Fitting an antibody to a DUF7768 domain

An arginine projects from a helix on the target, its positive charge right beside a patch of greasy side chains. The target is a DUF7768 domain-containing protein from the Patescibacteria group, and the binder is an antibody Fv. All the structures and binding outcomes here come from computation, not experiment.

Target sequence: MKTTKLVLVSYPLEGNLLTCLDEIQKICINVQRAKYIPVAPQIFAIADKQNTDEQVRKVVLNCTKMCLSNMLVNELWMYGSVLTRDMIVSVRLASRYKIPIVPKSEIALRIFMP

Starting design: VH: EVQLVESGGGLVKPGGSLKLSCTASGFTFSSQGMSWVRQTPEKRLEWVAFINKDGNIKYYPDTVKGRFTISRDNAENTLYLQMSSLKSEDTAIYYCARRLETYFEYWGLGTTLTVSS VL: DIQMTQSPSSLSASLGGRVTITCKASQDILSLVAWYQHKPGKGPRLLIHYADLLGPGIPSRFSGSGSGRDYSFSISNLEPEDVATYYCLQYYDGPSFGAGTKLELK

Structure prediction before any mutation:
Amino acid sequence: MKTTKLVLVSYPLEGNLLTCLDEIQKICINVQRAKYIPVAPQIFAIADKQNTDEQVRKVVLNCTKMCLSNMLVNELWMYGSVLTRDMIVSVRLASRYKIPIVPKSEIALRIFMP
Amino acid sequence: EVQLVESGGGLVKPGGSLKLSCTASGFTFSSQGMSWVRQTPEKRLEWVAFINKDGNIKYYPDTVKGRFTISRDNAENTLYLQMSSLKSEDTAIYYCARRLETYFEYWGLGTTLTVSS
Amino acid sequence: DIQMTQSPSSLSASLGGRVTITCKASQDILSLVAWYQHKPGKGPRLLIHYADLLGPGIPSRFSGSGSGRDYSFSISNLEPEDVATYYCLQYYDGPSFGAGTKLELK
């Protein structure tokens, strides 16, 4: 059986969330082209128009915590031009559960390069 | 048990050169980033070099950039620090450290460099 | 460069007591802080990482807390083996250490 890795996408949800959604969709396409399965709770959280920005961040954080704490994903891939407190919660959980942290942005590379 | 053993320290005159070694065991050396960190006579800790697991990415603080070169031999489980143009300020105990993300997870016992005229 | 201002520079405390050491960063470092114990003739030992997570094999009488720029490290139920120098480390941008705190027993 071929093992395909599930990749949790970490992205800063700041500013215009529709702009964030556009970037996250591009990221997921690139992850798929690299032969990984992207897991991006941001997509369905932003798509729910009834969510306020705060509710979007809370939904994404809760989903992310569940994925990492139950080891439902194989790696955490970090994107975006800034690093947020919610992204650090994800990093701490990934570290605790020995889930590899893969930096993809310039700031994440500077901080988390293996 | 993770073990890091530094060697190659000694007494060197200013302007001189010295190469430190660190032998690693108890973990997969080729899968881990490594660093050198030094303790000055004033008991301050200073990071001095980083090398990634593949050896193709290296970082240095400005205080040593251009004078120090970190390298590794993954087949021999050995980390190196080539130091040149040594100054009295380089006098320190040099530790080899295994890096997890950017913090230093395990450290060796240290090897002492003294730079004096 | 991110400066870590560690205080106090030295502490004296009784067996079984509790001590607290602080580090203040020159900017927000998003809890990217580690705490180390260093004894003469040995390499430093990781106690705490990500501000409040215990390192492997570290007893729970060691603890850390803080956010933003302000971080604290505490030892409860002090034991003779806790005599050491303690250092904070920020690893947000270009790792840098606090100046250290020497802990002695009364």

Numbering runs sequentially along each chain. Binder residues are marked VH or VL, and unmarked residues, such as that arginine, Arg92, are the target's. Each trial is compared with the working design, the best one so far, which changes only when a trial outranks it.

1. What do VL Leu30Thr and VL Asp93Asn do together? The leucine rests against Leu83, Arg85 and Ile88, and the aspartate forms a salt bridge with Arg110. The pair ranks far worse, with no reliable placement on the target. Giving up both hydrophobic surface and a charge may be too much, though their shares cannot be separated.

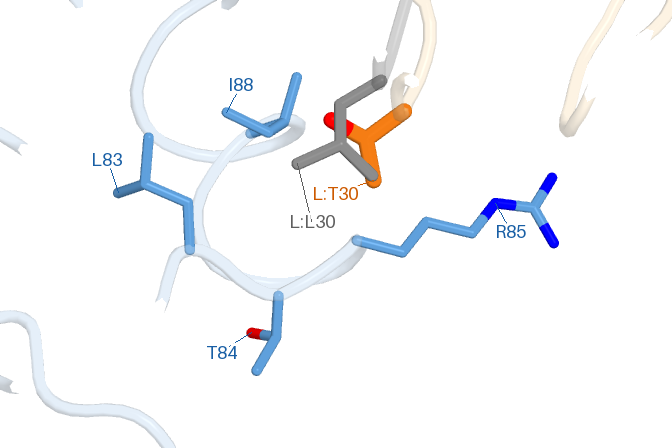
VL Leu30Thr near Leu83, Arg85 and Ile88, with the old side chain gray, the new one orange and the target's residues blue. Only one of the repeated predictions is pictured each time, with dashes for its possible hydrogen bonds; only those that persist from model to model count as bonds in the text.

2. How about VL Tyr50Lys with VL Asp93Glu? The tyrosine lies across Val91, Arg92 and Ser95, while the aspartate pairs with Arg110. This version ranks worse. Lysine keeps the same neighbors and hydrogen-bonds to Ser95, but puts a positive charge beside Arg92, a plausible cost. Glutamate touches Arg110 without making the salt bridge.

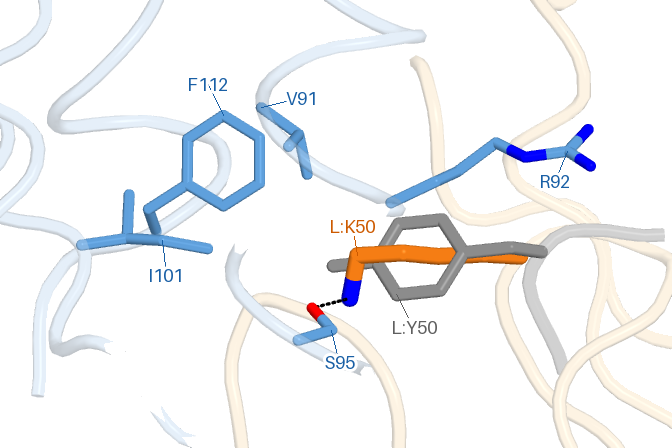
VL Tyr50Lys beside Val91, Arg92 and Ser95.

3. What happens with VL Tyr92Trp alone? The tyrosine only grazes Leu83, Ile107 and Ile111. The mutant ranks worse. Tryptophan presses more fully against those residues and adds a hydrogen bond to Arg110 involving the backbone, so the contacts do not explain the drop.

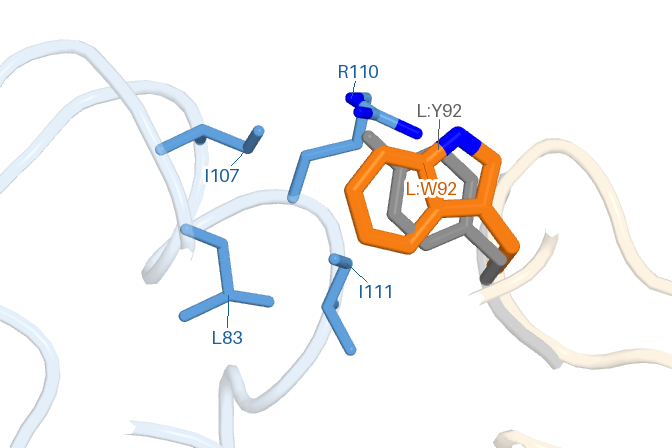
VL Tyr92Trp among Leu83, Ile107, Arg110 and Ile111.

4. Where do VH Phe50Gly and VH Glu101Ile lead? The phenylalanine brushes Met113, and the glutamate leans on Phe112. They lead to a design that ranks worse. Isoleucine meets Ile101 and Phe112, and VH Tyr59 and VH Arg99 settle against Met113, but glycine makes no lasting contact. Removing the ring may leave a cavity, or the glutamate's polar tip may be missed.

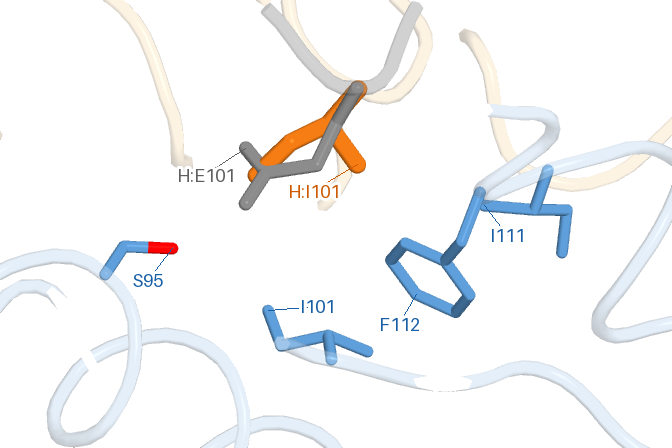
VH Glu101Ile near Ser95, Ile101 and Phe112.

5. What comes of VH Arg99Lys plus VL Tyr91Phe? The arginine skims Arg110, Ile111 and Met113, and the tyrosine skims Ile111. The combination ranks better and becomes the working design. Lysine hydrogen-bonds to the backbone of Met113, while phenylalanine remains a marginal contact. VH Glu101 trades Phe112 for a hydrogen bond to Ser95, and VH Thr102 picks up Phe112. The new polar contacts may explain the gain, but neither mutation is tested alone.

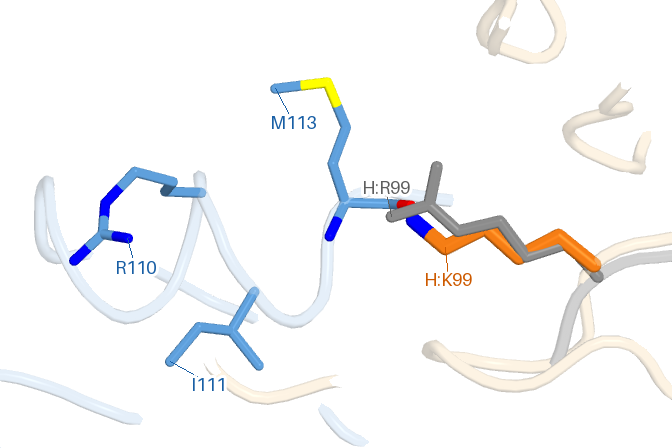
VH Arg99Lys beside Arg110, Ile111 and Met113.

6. How does VH Asn52Pro fare? The asparagine sits against Met113. The result ranks about the same, so the working design stands. Proline also reaches Met113, although VH Ile57 loses that residue and VH Thr102 loses Ile111. The asparagine's amide appears dispensable here.

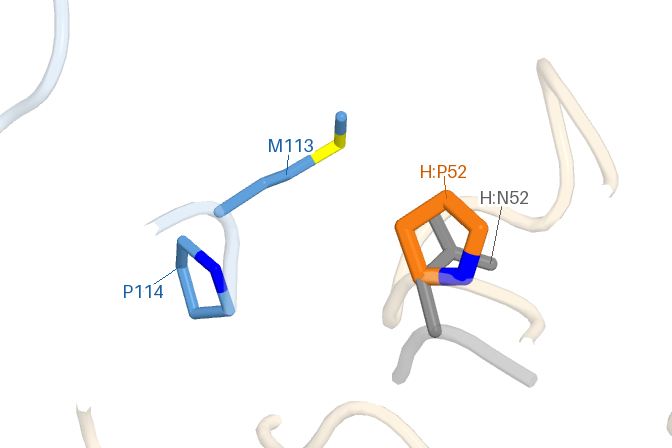
VH Asn52Pro next to Met113 and Pro114.

7. What about VL Tyr50Trp and VL Asp52Asn? The tyrosine covers Val91, Arg92 and Ser95, and the aspartate is salt-bridged to Arg92. Together they rank worse. Tryptophan gains Ile88 and Phe112 but leaves Ser95, and asparagine offers Arg92 only a neutral hydrogen bond. The lost charge pairing may outweigh the broader ring.

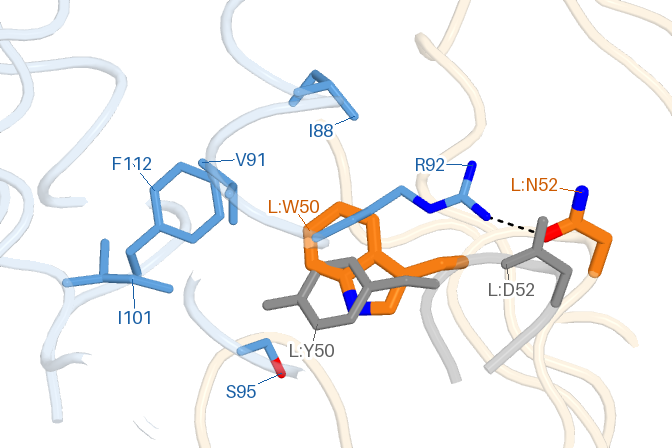
VL Tyr50Trp and VL Asp52Asn around Ile88, Val91, Arg92, Ser95 and Phe112.

8. What is the effect of VL Leu32Ser? The leucine nestles against Ile88 and Ile111. This single mutation ranks far worse, and the predicted complex becomes too uncertain to read. A small polar serine probably cannot cover the hydrophobic surface those isoleucines present.

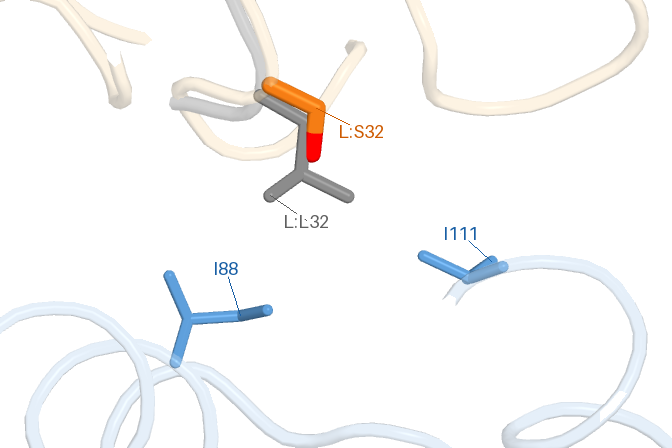
VL Leu32Ser facing Ile88 and Ile111.

9. How do VL Leu30Ser and VL Asp93Leu compare with the working design? The leucine now touches Leu83 and Ile88, and the aspartate still pairs with Arg110. They rank worse. Serine just reaches Ile88, and the new leucine finds no stable partner, while VH Tyr59 comes against Arg110. As in trial 1, shrinking VL Leu30 may uncover a greasy patch, but the simultaneous loss of charge clouds the reading.

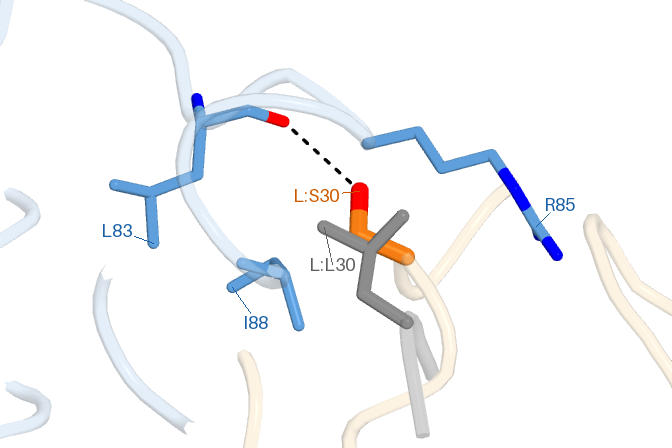
VL Leu30Ser near Leu83, Arg85 and Ile88.

10. What follows from VL Ser31Asp with VL Tyr92Arg? The serine has no consistent target contact, and the tyrosine lightly brushes Ile107 and Ile111. The design ranks better, and both mutations carry forward. Aspartate forms a salt bridge with Arg92, the likeliest source of the gain, while the new arginine only grazes Ile111. VH Lys99 also bonds to the backbone of Ile111. The VL Asp93 bridge to Arg110 disappears, suggesting that it is not essential.

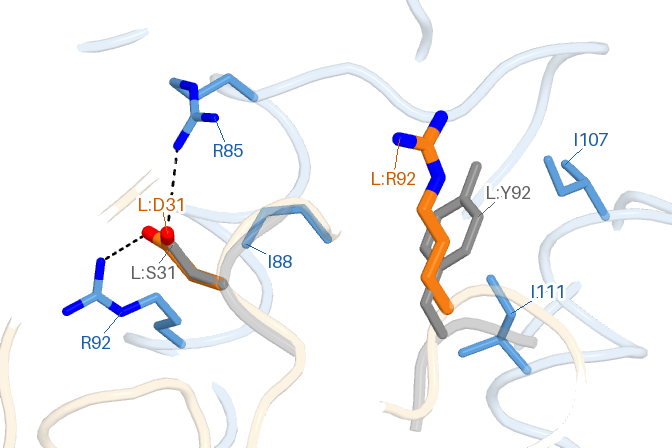
VL Tyr92Arg and VL Ser31Asp with Arg85, Ile88, Arg92, Ile107 and Ile111.

11. How does the site take VH Lys53Tyr and VL Leu53Glu? The lysine lies against Pro114, sharing a backbone-to-backbone hydrogen bond with it, and the leucine skirts Arg92 and Arg96. This pair ranks better and joins the working design. Tyrosine keeps both interactions with Pro114, and glutamate adds a salt bridge to Arg92. An acid plausibly suits these arginines more than leucine does, though the tyrosine may contribute too.

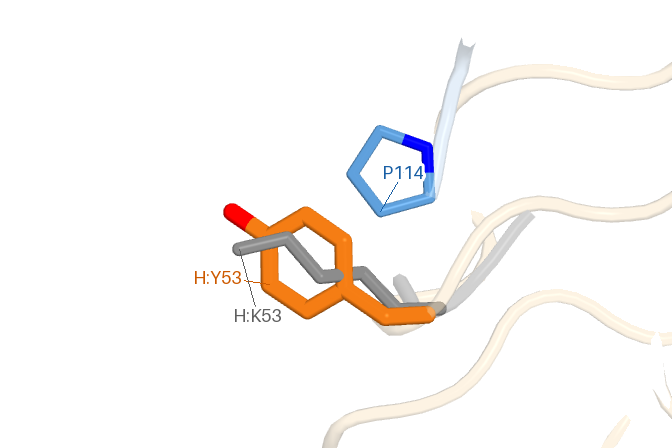
VH Lys53Tyr alongside Pro114.

12. What changes with VH Phe50Trp and VL Asp52Trp? The phenylalanine now rests on Met113, and the aspartate pairs with Arg92. The outcome ranks far worse. Each tryptophan touches its predecessor's partner, but Arg92 loses its salt bridges to both VL position 52 and VL Glu53. The VL Asp93 bridge to Arg110 returns without rescuing the design. A bulky neutral ring probably disrupts the acidic cluster, although crowding at Met113 is also possible.

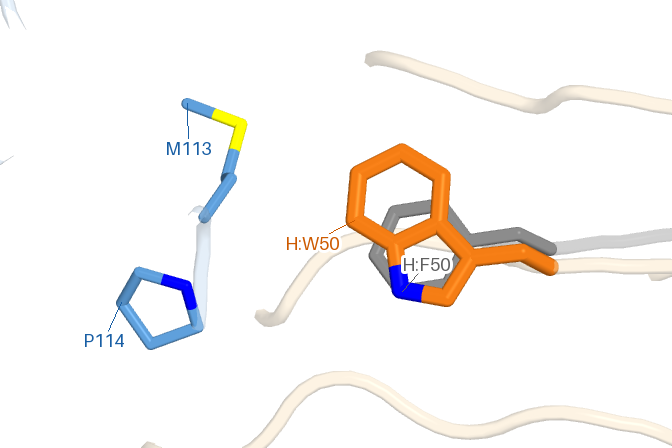
VH Phe50Trp near Met113 and Pro114.

13. And VH Glu101Thr with VL Asp28Gln? The glutamate hydrogen-bonds to Ser95 and touches Ile101, while the aspartate has a salt bridge to Arg85. This design ranks far worse. The shorter threonine only skims Ile111, Phe112 and Met113, glutamine has no persistent contact, and VH Lys99 loses its bond to the Met113 backbone. Losing polar anchors in both chains is the probable cause.

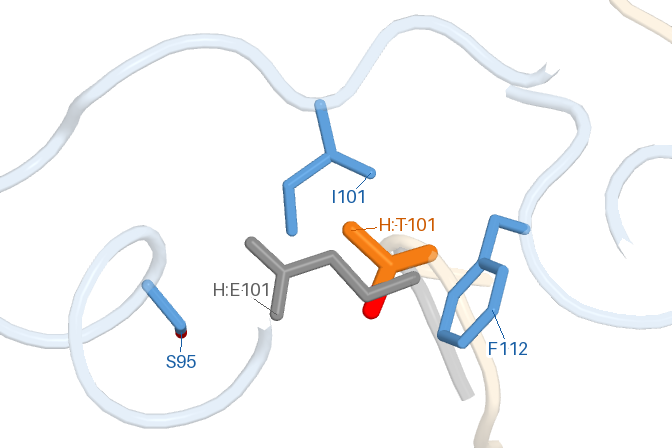
VH Glu101Thr near Ser95, Ile101 and Phe112.

14. What does VH Thr102Gly do on its own? The threonine sits against Phe112. Glycine ranks better and is kept. Its backbone hydrogen-bonds to the backbone of Ile111, and VH Glu101 regains contact with Phe112. Dropping the branched side chain seems to let the loop approach more closely or bend more freely.

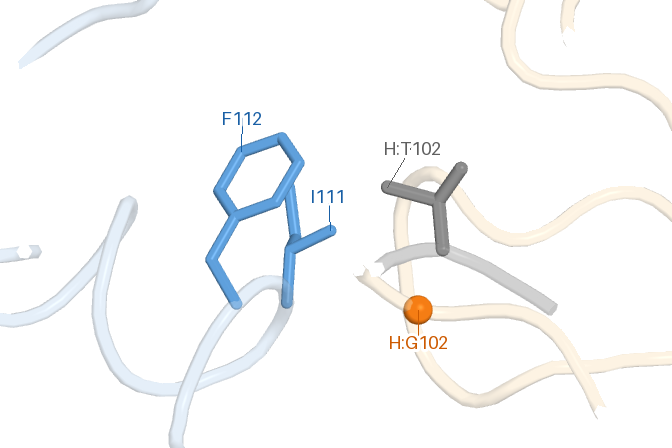
VH Thr102Gly beside Ile111 and Phe112.

15. Where do VH Asn52Leu and VL Glu53Leu leave things? The asparagine touches Met113, and the glutamate now bridges to Arg92 and Arg96. The pair ranks worse. Both leucines keep the old neighbors, but the glutamate's salt bridges vanish, as do the VH Gly102 bond to Ile111 and the VH Tyr59 contact with Arg110. The lost charge is a likely contributor, consistent with trial 11.

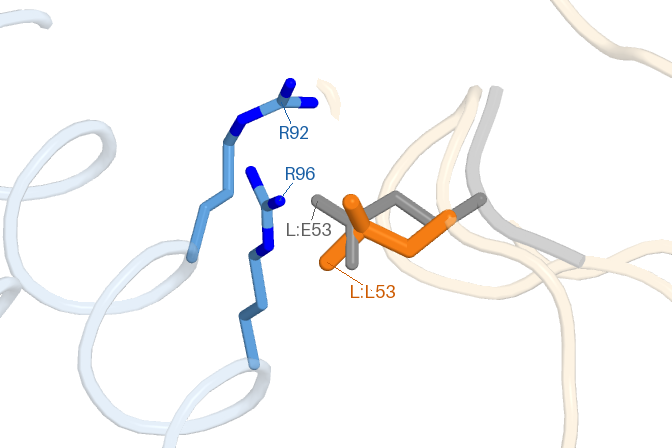
VL Glu53Leu facing Arg92 and Arg96.

The best design is the one from trial 14, which ranks far better than the start and has a confidently predicted interface. It carries Lys53Tyr, Arg99Lys and Thr102Gly in VH, and Ser31Asp, Leu53Glu, Tyr91Phe and Tyr92Arg in VL.

Final design: VH: EVQLVESGGGLVKPGGSLKLSCTASGFTFSSQGMSWVRQTPEKRLEWVAFINYDGNIKYYPDTVKGRFTISRDNAENTLYLQMSSLKSEDTAIYYCARKLEGYFEYWGLGTTLTVSS VL: DIQMTQSPSSLSASLGGRVTITCKASQDILDLVAWYQHKPGKGPRLLIHYADELGPGIPSRFSGSGSGRDYSFSISNLEPEDVATYYCLQFRDGPSFGAGTKLELK

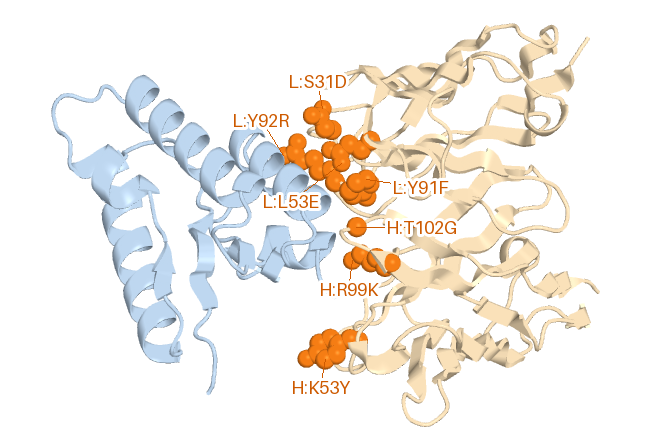
The whole final complex, with the target pale blue, the binder pale orange and side chains that differ from the start as orange spheres.

So what does this target want? The predictions favor acids facing its helical arginines: VL Asp31, Asp52 and Glu53 around Arg92, with that glutamate also reaching Arg96, and VL Asp28 at Arg85. Next to these, they favor leucines at VL 30 and 32 over Ile88 and its neighbors, and VL Tyr50 across Val91, Arg92 and Ser95.

Near the target's C-terminus, the preferred designs engage the backbone. VH Lys99 and a flexible VH Gly102 bond to Ile111, and the main chain of VH Tyr53 bonds to Pro114. VH Glu101 supplies a long polar side chain for Ser95, while VH Phe50 and Ile57 give Met113 hydrophobic company.

The predictions argue against shrinking the VL leucines, neutralizing the acids around Arg92, or adding tryptophan just to enlarge a contact. The firmest evidence is for leucine at VL 32, glycine at VH 102 and avoiding tryptophan at VL 92, since the other preferences rest on paired mutations or modelled contacts.